How does a small protein grip a surface where long, flexible, positively charged side chains sit among hydrophobic patches? It must cover the oily parts without stranding charges away from water. Our target is an RNA 2',3'-cyclic phosphodiesterase from Chloroflexota, and our binder is a 76-residue minibinder. Every verdict on binding is computed from predicted structures, with nothing measured.

The target: MPTYRLFIAINPPHDLLEALQTAQRHLQRKLAGYPLRWSRPEGIHLTLKFLGETDTARIDAITEALTAVAARHTAFELPVGGLGMFPNARRPNVLWVGVADEARRLRHLAADVDKAVARLGWSREKRPFNGHLTLARVKKQAGSRERRELGEQVLSLRGYEKLGVLPVHTIHLMRSQLHPDGAIYTELHAVDLTGRRRD

The starting binder: MENLTEENQLELLEDMQQFAKERLNQTKGNISEEELIDEAYDFLSHDEPFQLLQFDDFKAYVKEQKEKGLISLEYQ

Each round mutates the best design so far, and only improvements carry forward.

Give me a call on tyrosine 41 to asparagine, in the binder's second helix: keep, cut, or indifferent? Cut; predicted binding worsens sharply. Tyr41 only grazes the target's Arg127, yet with asparagine the binder cannot be placed reliably. So faint a contact does not explain the loss.

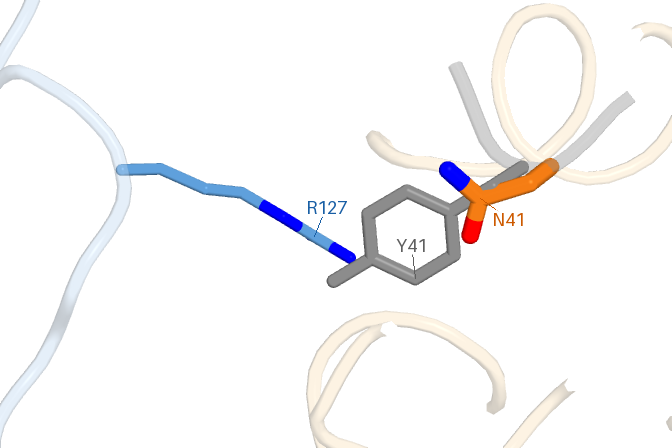
Tyrosine 41 (gray) to asparagine (orange), with the target's Arg127 in blue. Each close-up shows one of several predicted models, with close polar atoms joined by dashes; some don't hold up in repeat predictions, and the text doesn't count them.

True or false: tyrosine 41 to glutamate makes a weaker binder? True, it is predicted to be far weaker. An acid could in principle pair with the target's Arg127, but no convincing complex emerges. Perhaps the ring supports the binder's own fold.

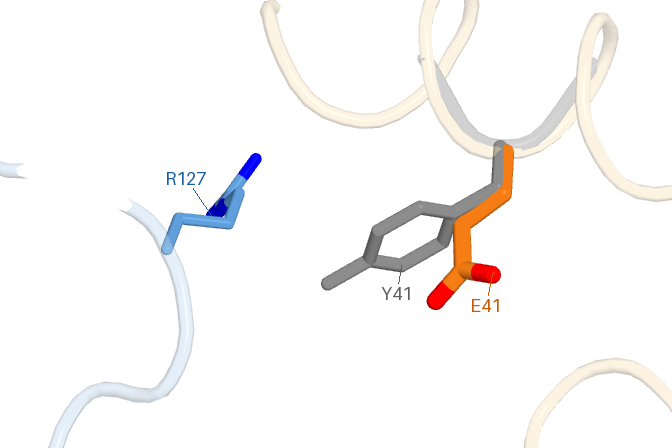
Tyrosine 41 to glutamate, overlaid on the earlier pose beside target Arg127.

Will phenylalanine 19 to tyrosine, in the first helix, plus tyrosine 41 to aspartate let the binder engage more strongly? No, much less strongly, by prediction. Binder Phe19 lies against target Arg91 beforehand; afterward, the whole placement is uncertain. The earlier rounds cast suspicion on position 41, leaving Tyr19 unjudged.

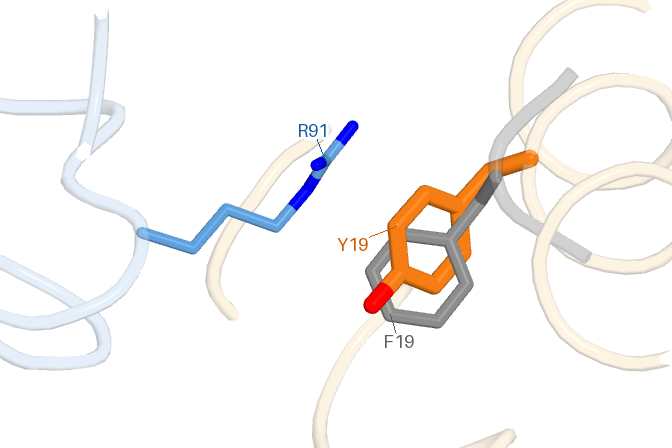
Phenylalanine 19 to tyrosine, overlaid on the earlier pose beside target Arg91.

Is binding preserved, improved, or reduced following leucine 52 to phenylalanine, in the loop after the second helix? Improved, in the prediction, so Phe52 stays. Leucine rests on the target's Phe50 and Leu51; phenylalanine also reaches Gly52, and binder Asn3 gains contact with target Gly52 and hydrogen bonds to the Glu53 backbone. A broad ring probably covers this strand better than a branched chain.

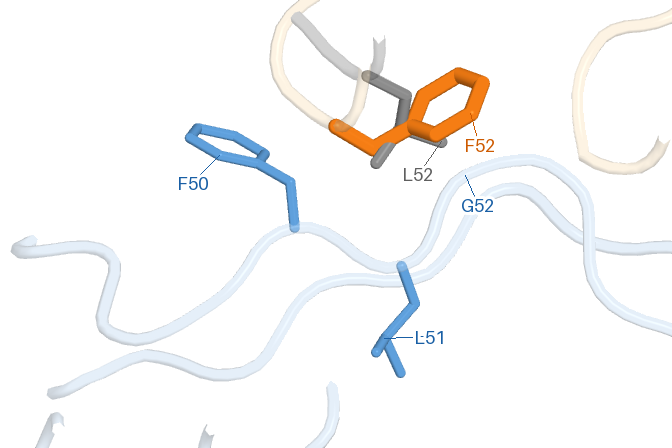
Leucine 52 to phenylalanine, with target Phe50, Leu51 and Gly52.

Your call on glutamine 26 to glutamate, in the first helix: keep, cut, or indifferent? Keep; modelled binding improves. The hydrogen bond to target Ser144 survives and a salt bridge forms with target Arg91, which binder Arg23 now leans on too. Glutamate seems to suit this spot by adding a complementary charge in nearly the same shape.

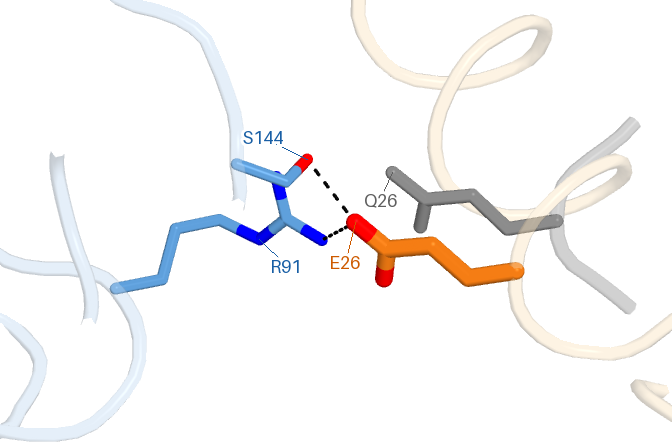
Glutamine 26 to glutamate, with target Arg91 and Ser144.

True or false: proline 49 to tryptophan, in the loop, weakens the binder? True, predicted binding falls. Either residue touches target Leu178, but the surroundings shift: binder Glu48 gains a salt bridge to target Arg37, while binder Asp47 loses its bridge to target Arg137. Proline's rigid backbone may help shape this loop.

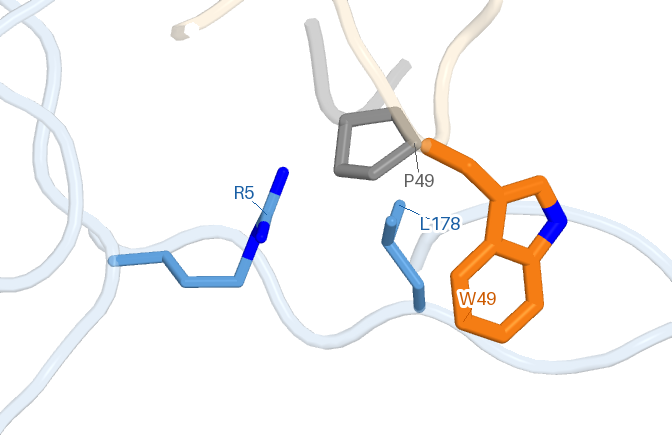
Proline 49 to tryptophan, with target Arg5 and Leu178.

Will glutamate 22 to lysine, in the first helix, with aspartate 47 to proline, in the loop, strengthen engagement? No, the computed grip is far weaker. The acids' salt bridges to target Arg91 and Arg137, respectively, vanish and the binder sits differently, with Lys22 lacking a stable partner and Pro47 against target Phe7 and Phe50. We cannot divide the blame.

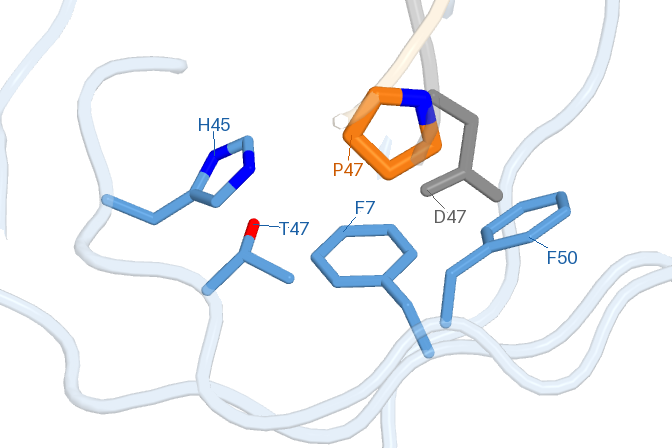
Aspartate 47 to proline, with the old binder overlaid on the new pose near target Phe7 and Phe50.

Is binding preserved, improved, or reduced after phenylalanine 43 to isoleucine, in the second helix? Greatly reduced, the prediction says. Phe43 nestles among the target's Pro87, Arg91, Asn93 and Arg147, with a backbone hydrogen bond to Asn93. Isoleucine yields no dependable complex, suggesting that hydrophobicity alone cannot replace the flat ring.

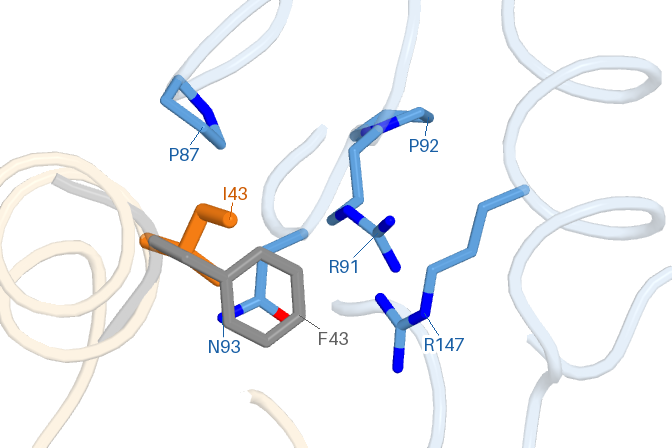
Phenylalanine 43 to isoleucine, overlaid on the earlier pose among target Pro87, Arg91, Asn93 and Arg147.

Keep, cut, or indifferent: glutamate 22 to asparagine with glutamate 48 to methionine? Cut; expected binding is far worse. The loop's Glu48 forms salt bridges with target Arg5 and Arg137 and a hydrogen bond with Tyr185. The mutant lands elsewhere, with Met48 on target Thr47 and Asn22 holding nothing steadily. Losing that polar network is a plausible cause, though this round does not isolate it.

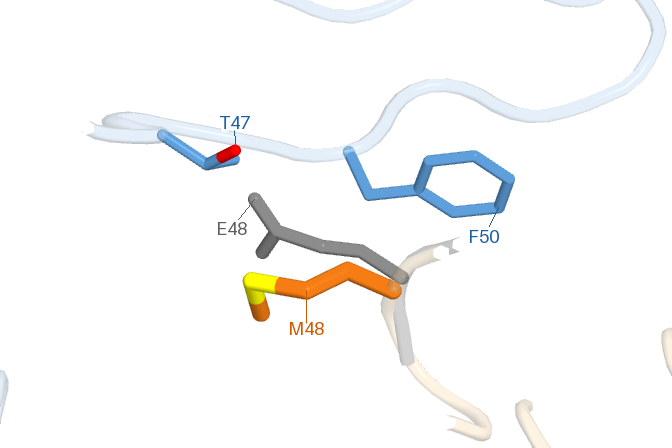
Glutamate 48 to methionine, with the old binder overlaid on the new pose near target Thr47 and Phe50.

True or false: aspartate 47 to tryptophan plus phenylalanine 52 to asparagine gives a weaker binder? True, as modelled. Position 47 trades its salt bridge with target Arg137 for packing against target Lys140. Asn52 still meets target Phe50 and Gly52, but offers a small polar group in place of a ring. Either mutation could be responsible.

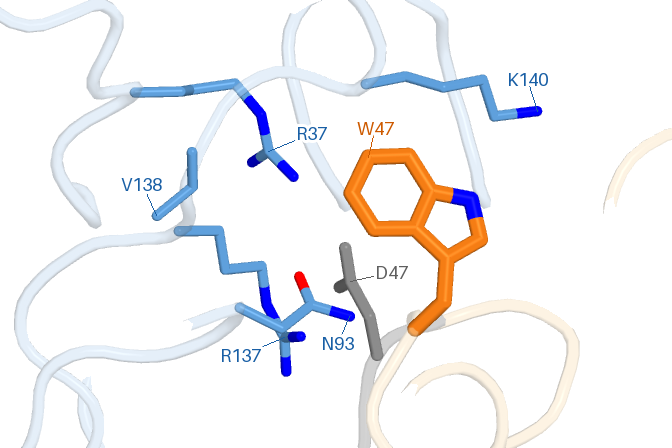
Aspartate 47 to tryptophan, with target Arg37, Asn93, Arg137 and Lys140.

Will glutamine 51 to isoleucine, also in the loop, let the binder hold more tightly? No, less tightly, by computation. Both side chains lie on target Phe50, but binder Glu48 loses its salt bridge to target Arg137, and binder Glu26 its hydrogen bond to target Ser144. Branching close to the backbone may disturb how the loop sits.

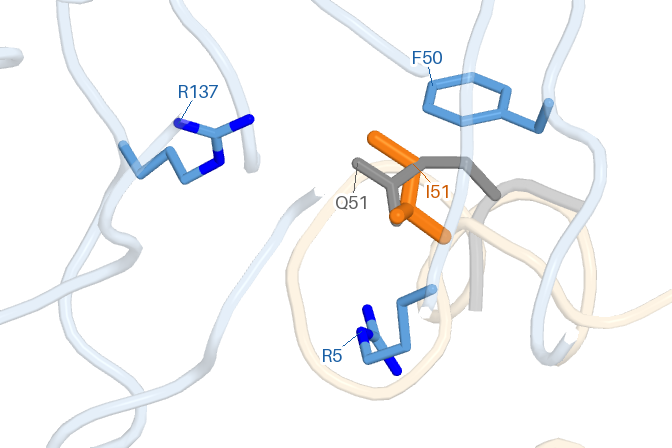
Glutamine 51 to isoleucine, with target Arg5, Phe50 and Arg137.

Does glutamate 22 to aspartate preserve, improve, or reduce binding? Predicted binding is about preserved, so Glu22 stays. The shorter acid gives up the salt bridge to target Arg91 and merely brushes target Ser144. That bridge appears dispensable, perhaps because binder Glu26 also pairs with the same arginine.

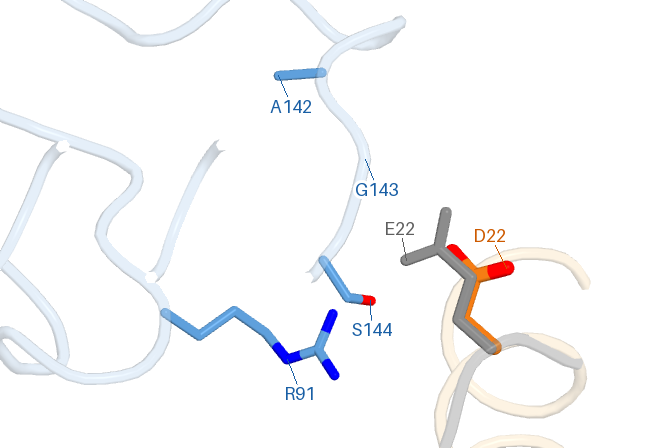
Glutamate 22 to aspartate, with target Arg91 and Ser144.

Give me a call on histidine 46 to isoleucine, in the second helix: keep, cut, or indifferent? Cut; computed binding worsens. Histidine contacts the target's Phe86 and Pro87, and isoleucine extends that to Asn93 and Val94. The contacts do not explain the decline: touching more need not mean fitting better.

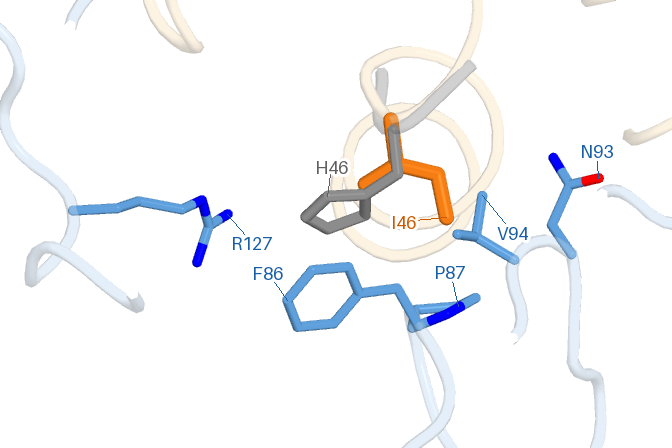
Histidine 46 to isoleucine, with target Phe86, Pro87, Asn93 and Val94.

True or false: glutamine 18 to lysine, in the first helix, with serine 45 to isoleucine, in the second, weakens the binder? False, it is predicted to bind more strongly, and both carry forward. Where Gln18 skims target Lys140, Lys18 hydrogen-bonds to its backbone; position 45 hardly meets target Arg127 either way. Binder His46 and Glu48 gain backbone hydrogen bonds to target Arg137 and Arg5, respectively, while binder Asp47 swaps its salt bridge for a hydrogen bond to target Asn93. Neither mutation can claim the credit alone.

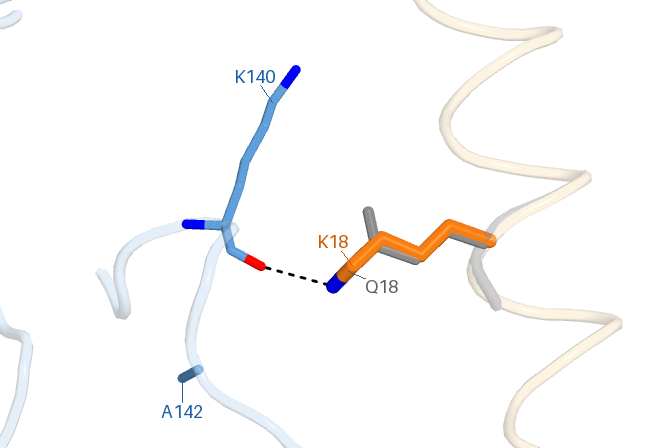
Glutamine 18 to lysine, with target Lys140 and Ala142.

Will phenylalanine 43 to valine let the binder engage more strongly? No, far less strongly in the prediction. As with isoleucine, no trustworthy placement appears. Valine is probably too short to span the target's Pro87, Arg91, Asn93 and Arg147, and its branching suits helices poorly.

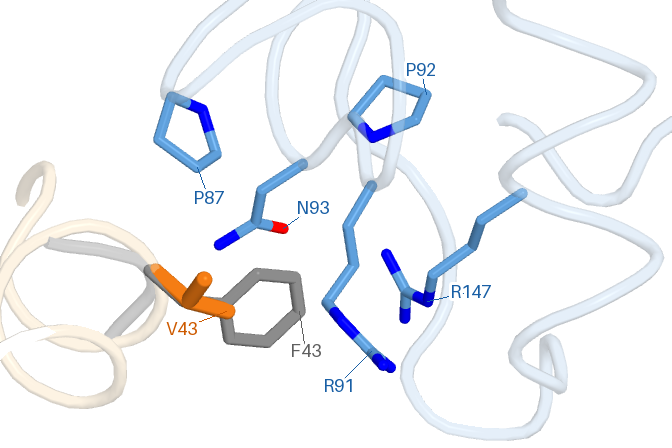
Phenylalanine 43 to valine, overlaid on the earlier pose among target Pro87, Arg91, Asn93 and Arg147.

Is binding preserved, improved, or reduced following phenylalanine 43 to tyrosine? Modelled binding is sharply reduced. Tyrosine retains phenylalanine's contacts and adds a hydrogen bond to target Arg147, although binder Arg23 leaves target Arg91. This hardly explains so large a drop; perhaps the hydroxyl is crowded or costly to take out of water.

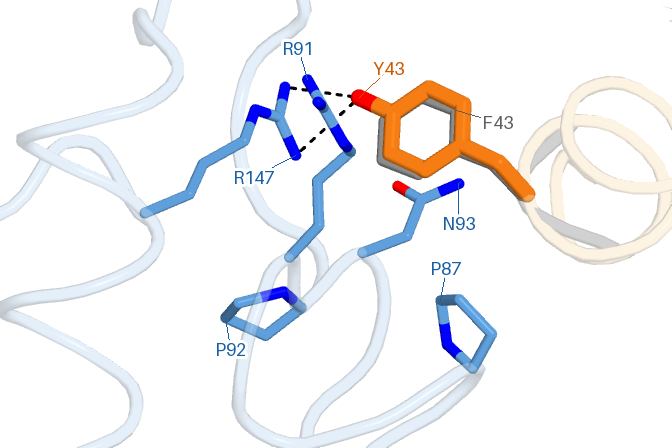
Phenylalanine 43 to tyrosine, with target Pro87, Arg91, Asn93 and Arg147.

And phenylalanine 43 to methionine: keep, cut, or indifferent? Cut; predicted binding worsens, though less than with the other replacements here. Methionine reaches the same target residues and retains the backbone hydrogen bond to Asn93. Its long, nonpolar chain may partly imitate the ring, without the rigid face.

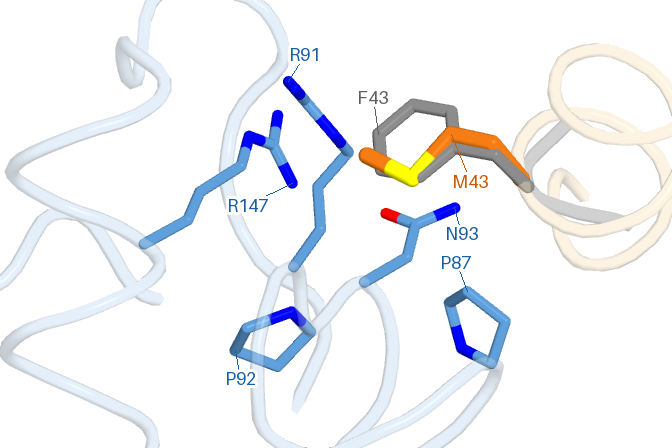
Phenylalanine 43 to methionine, with target Pro87, Arg91, Asn93 and Arg147.

True or false: glutamate 11 to lysine, in the first helix, makes a weaker binder? True, it is expected to be far weaker. Glu11 forms a salt bridge with target Lys140, whereas Lys11 lies on target Phe50 in a different binding arrangement. Repulsion between the lysines likely disfavors the original one.

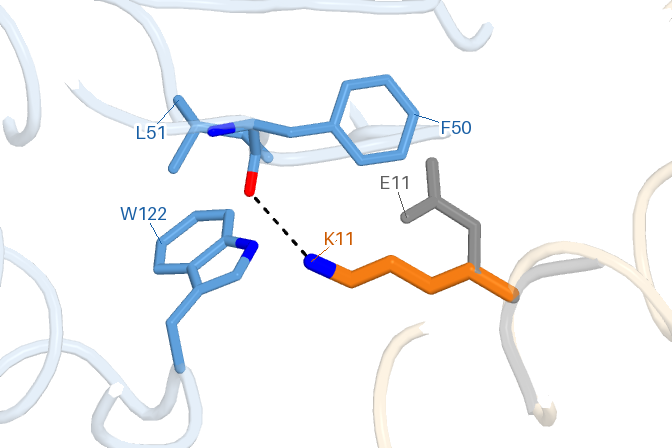
Glutamate 11 to lysine, with the old binder overlaid on the new pose near target Phe50, Leu51 and Trp122.

The best design overall combines Lys18, Glu26, Ile45 and Phe52. Its predicted binding is far better than the starting binder's, and its interface is modelled with confidence.

Its sequence: MENLTEENQLELLEDMQKFAKERLNETKGNISEEELIDEAYDFLIHDEPFQFLQFDDFKAYVKEQKEKGLISLEYQ

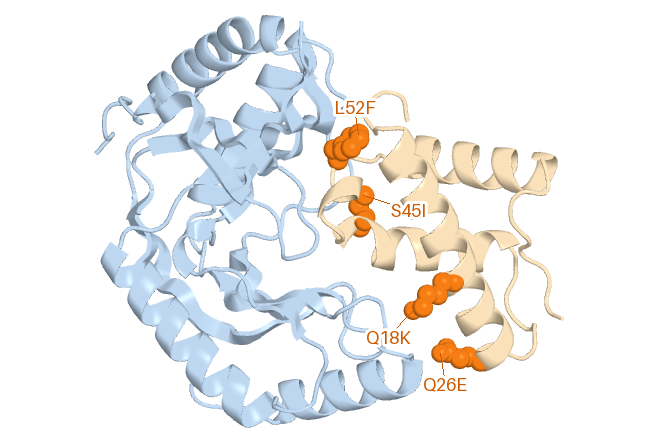
The final complex, target pale blue and binder pale orange, with side chains that differ from the start as orange spheres.

So what does this target want? The predictions favor a first helix that offers acids to its positive charges: binder Glu11 and Asp15 facing target Lys140, and binder Glu26 facing target Arg91 and Ser144, with either acid acceptable at position 22. They favor phenylalanine at binder position 43, among target Pro87, Arg91, Asn93 and Arg147, and at 52, against target Phe50. They also favor Lys18 and Ile45 as a pair, and retaining the binder's Tyr41, His46, Pro49, Gln51 and probably Glu48, which meets target Arg137 and Tyr185.

They argue against reversing the charge at binder position 11, putting small polar or acidic residues at 41, swapping in isoleucine at 46 or 51 or tryptophan at 49, and replacing Phe43, even with something as similar as tyrosine.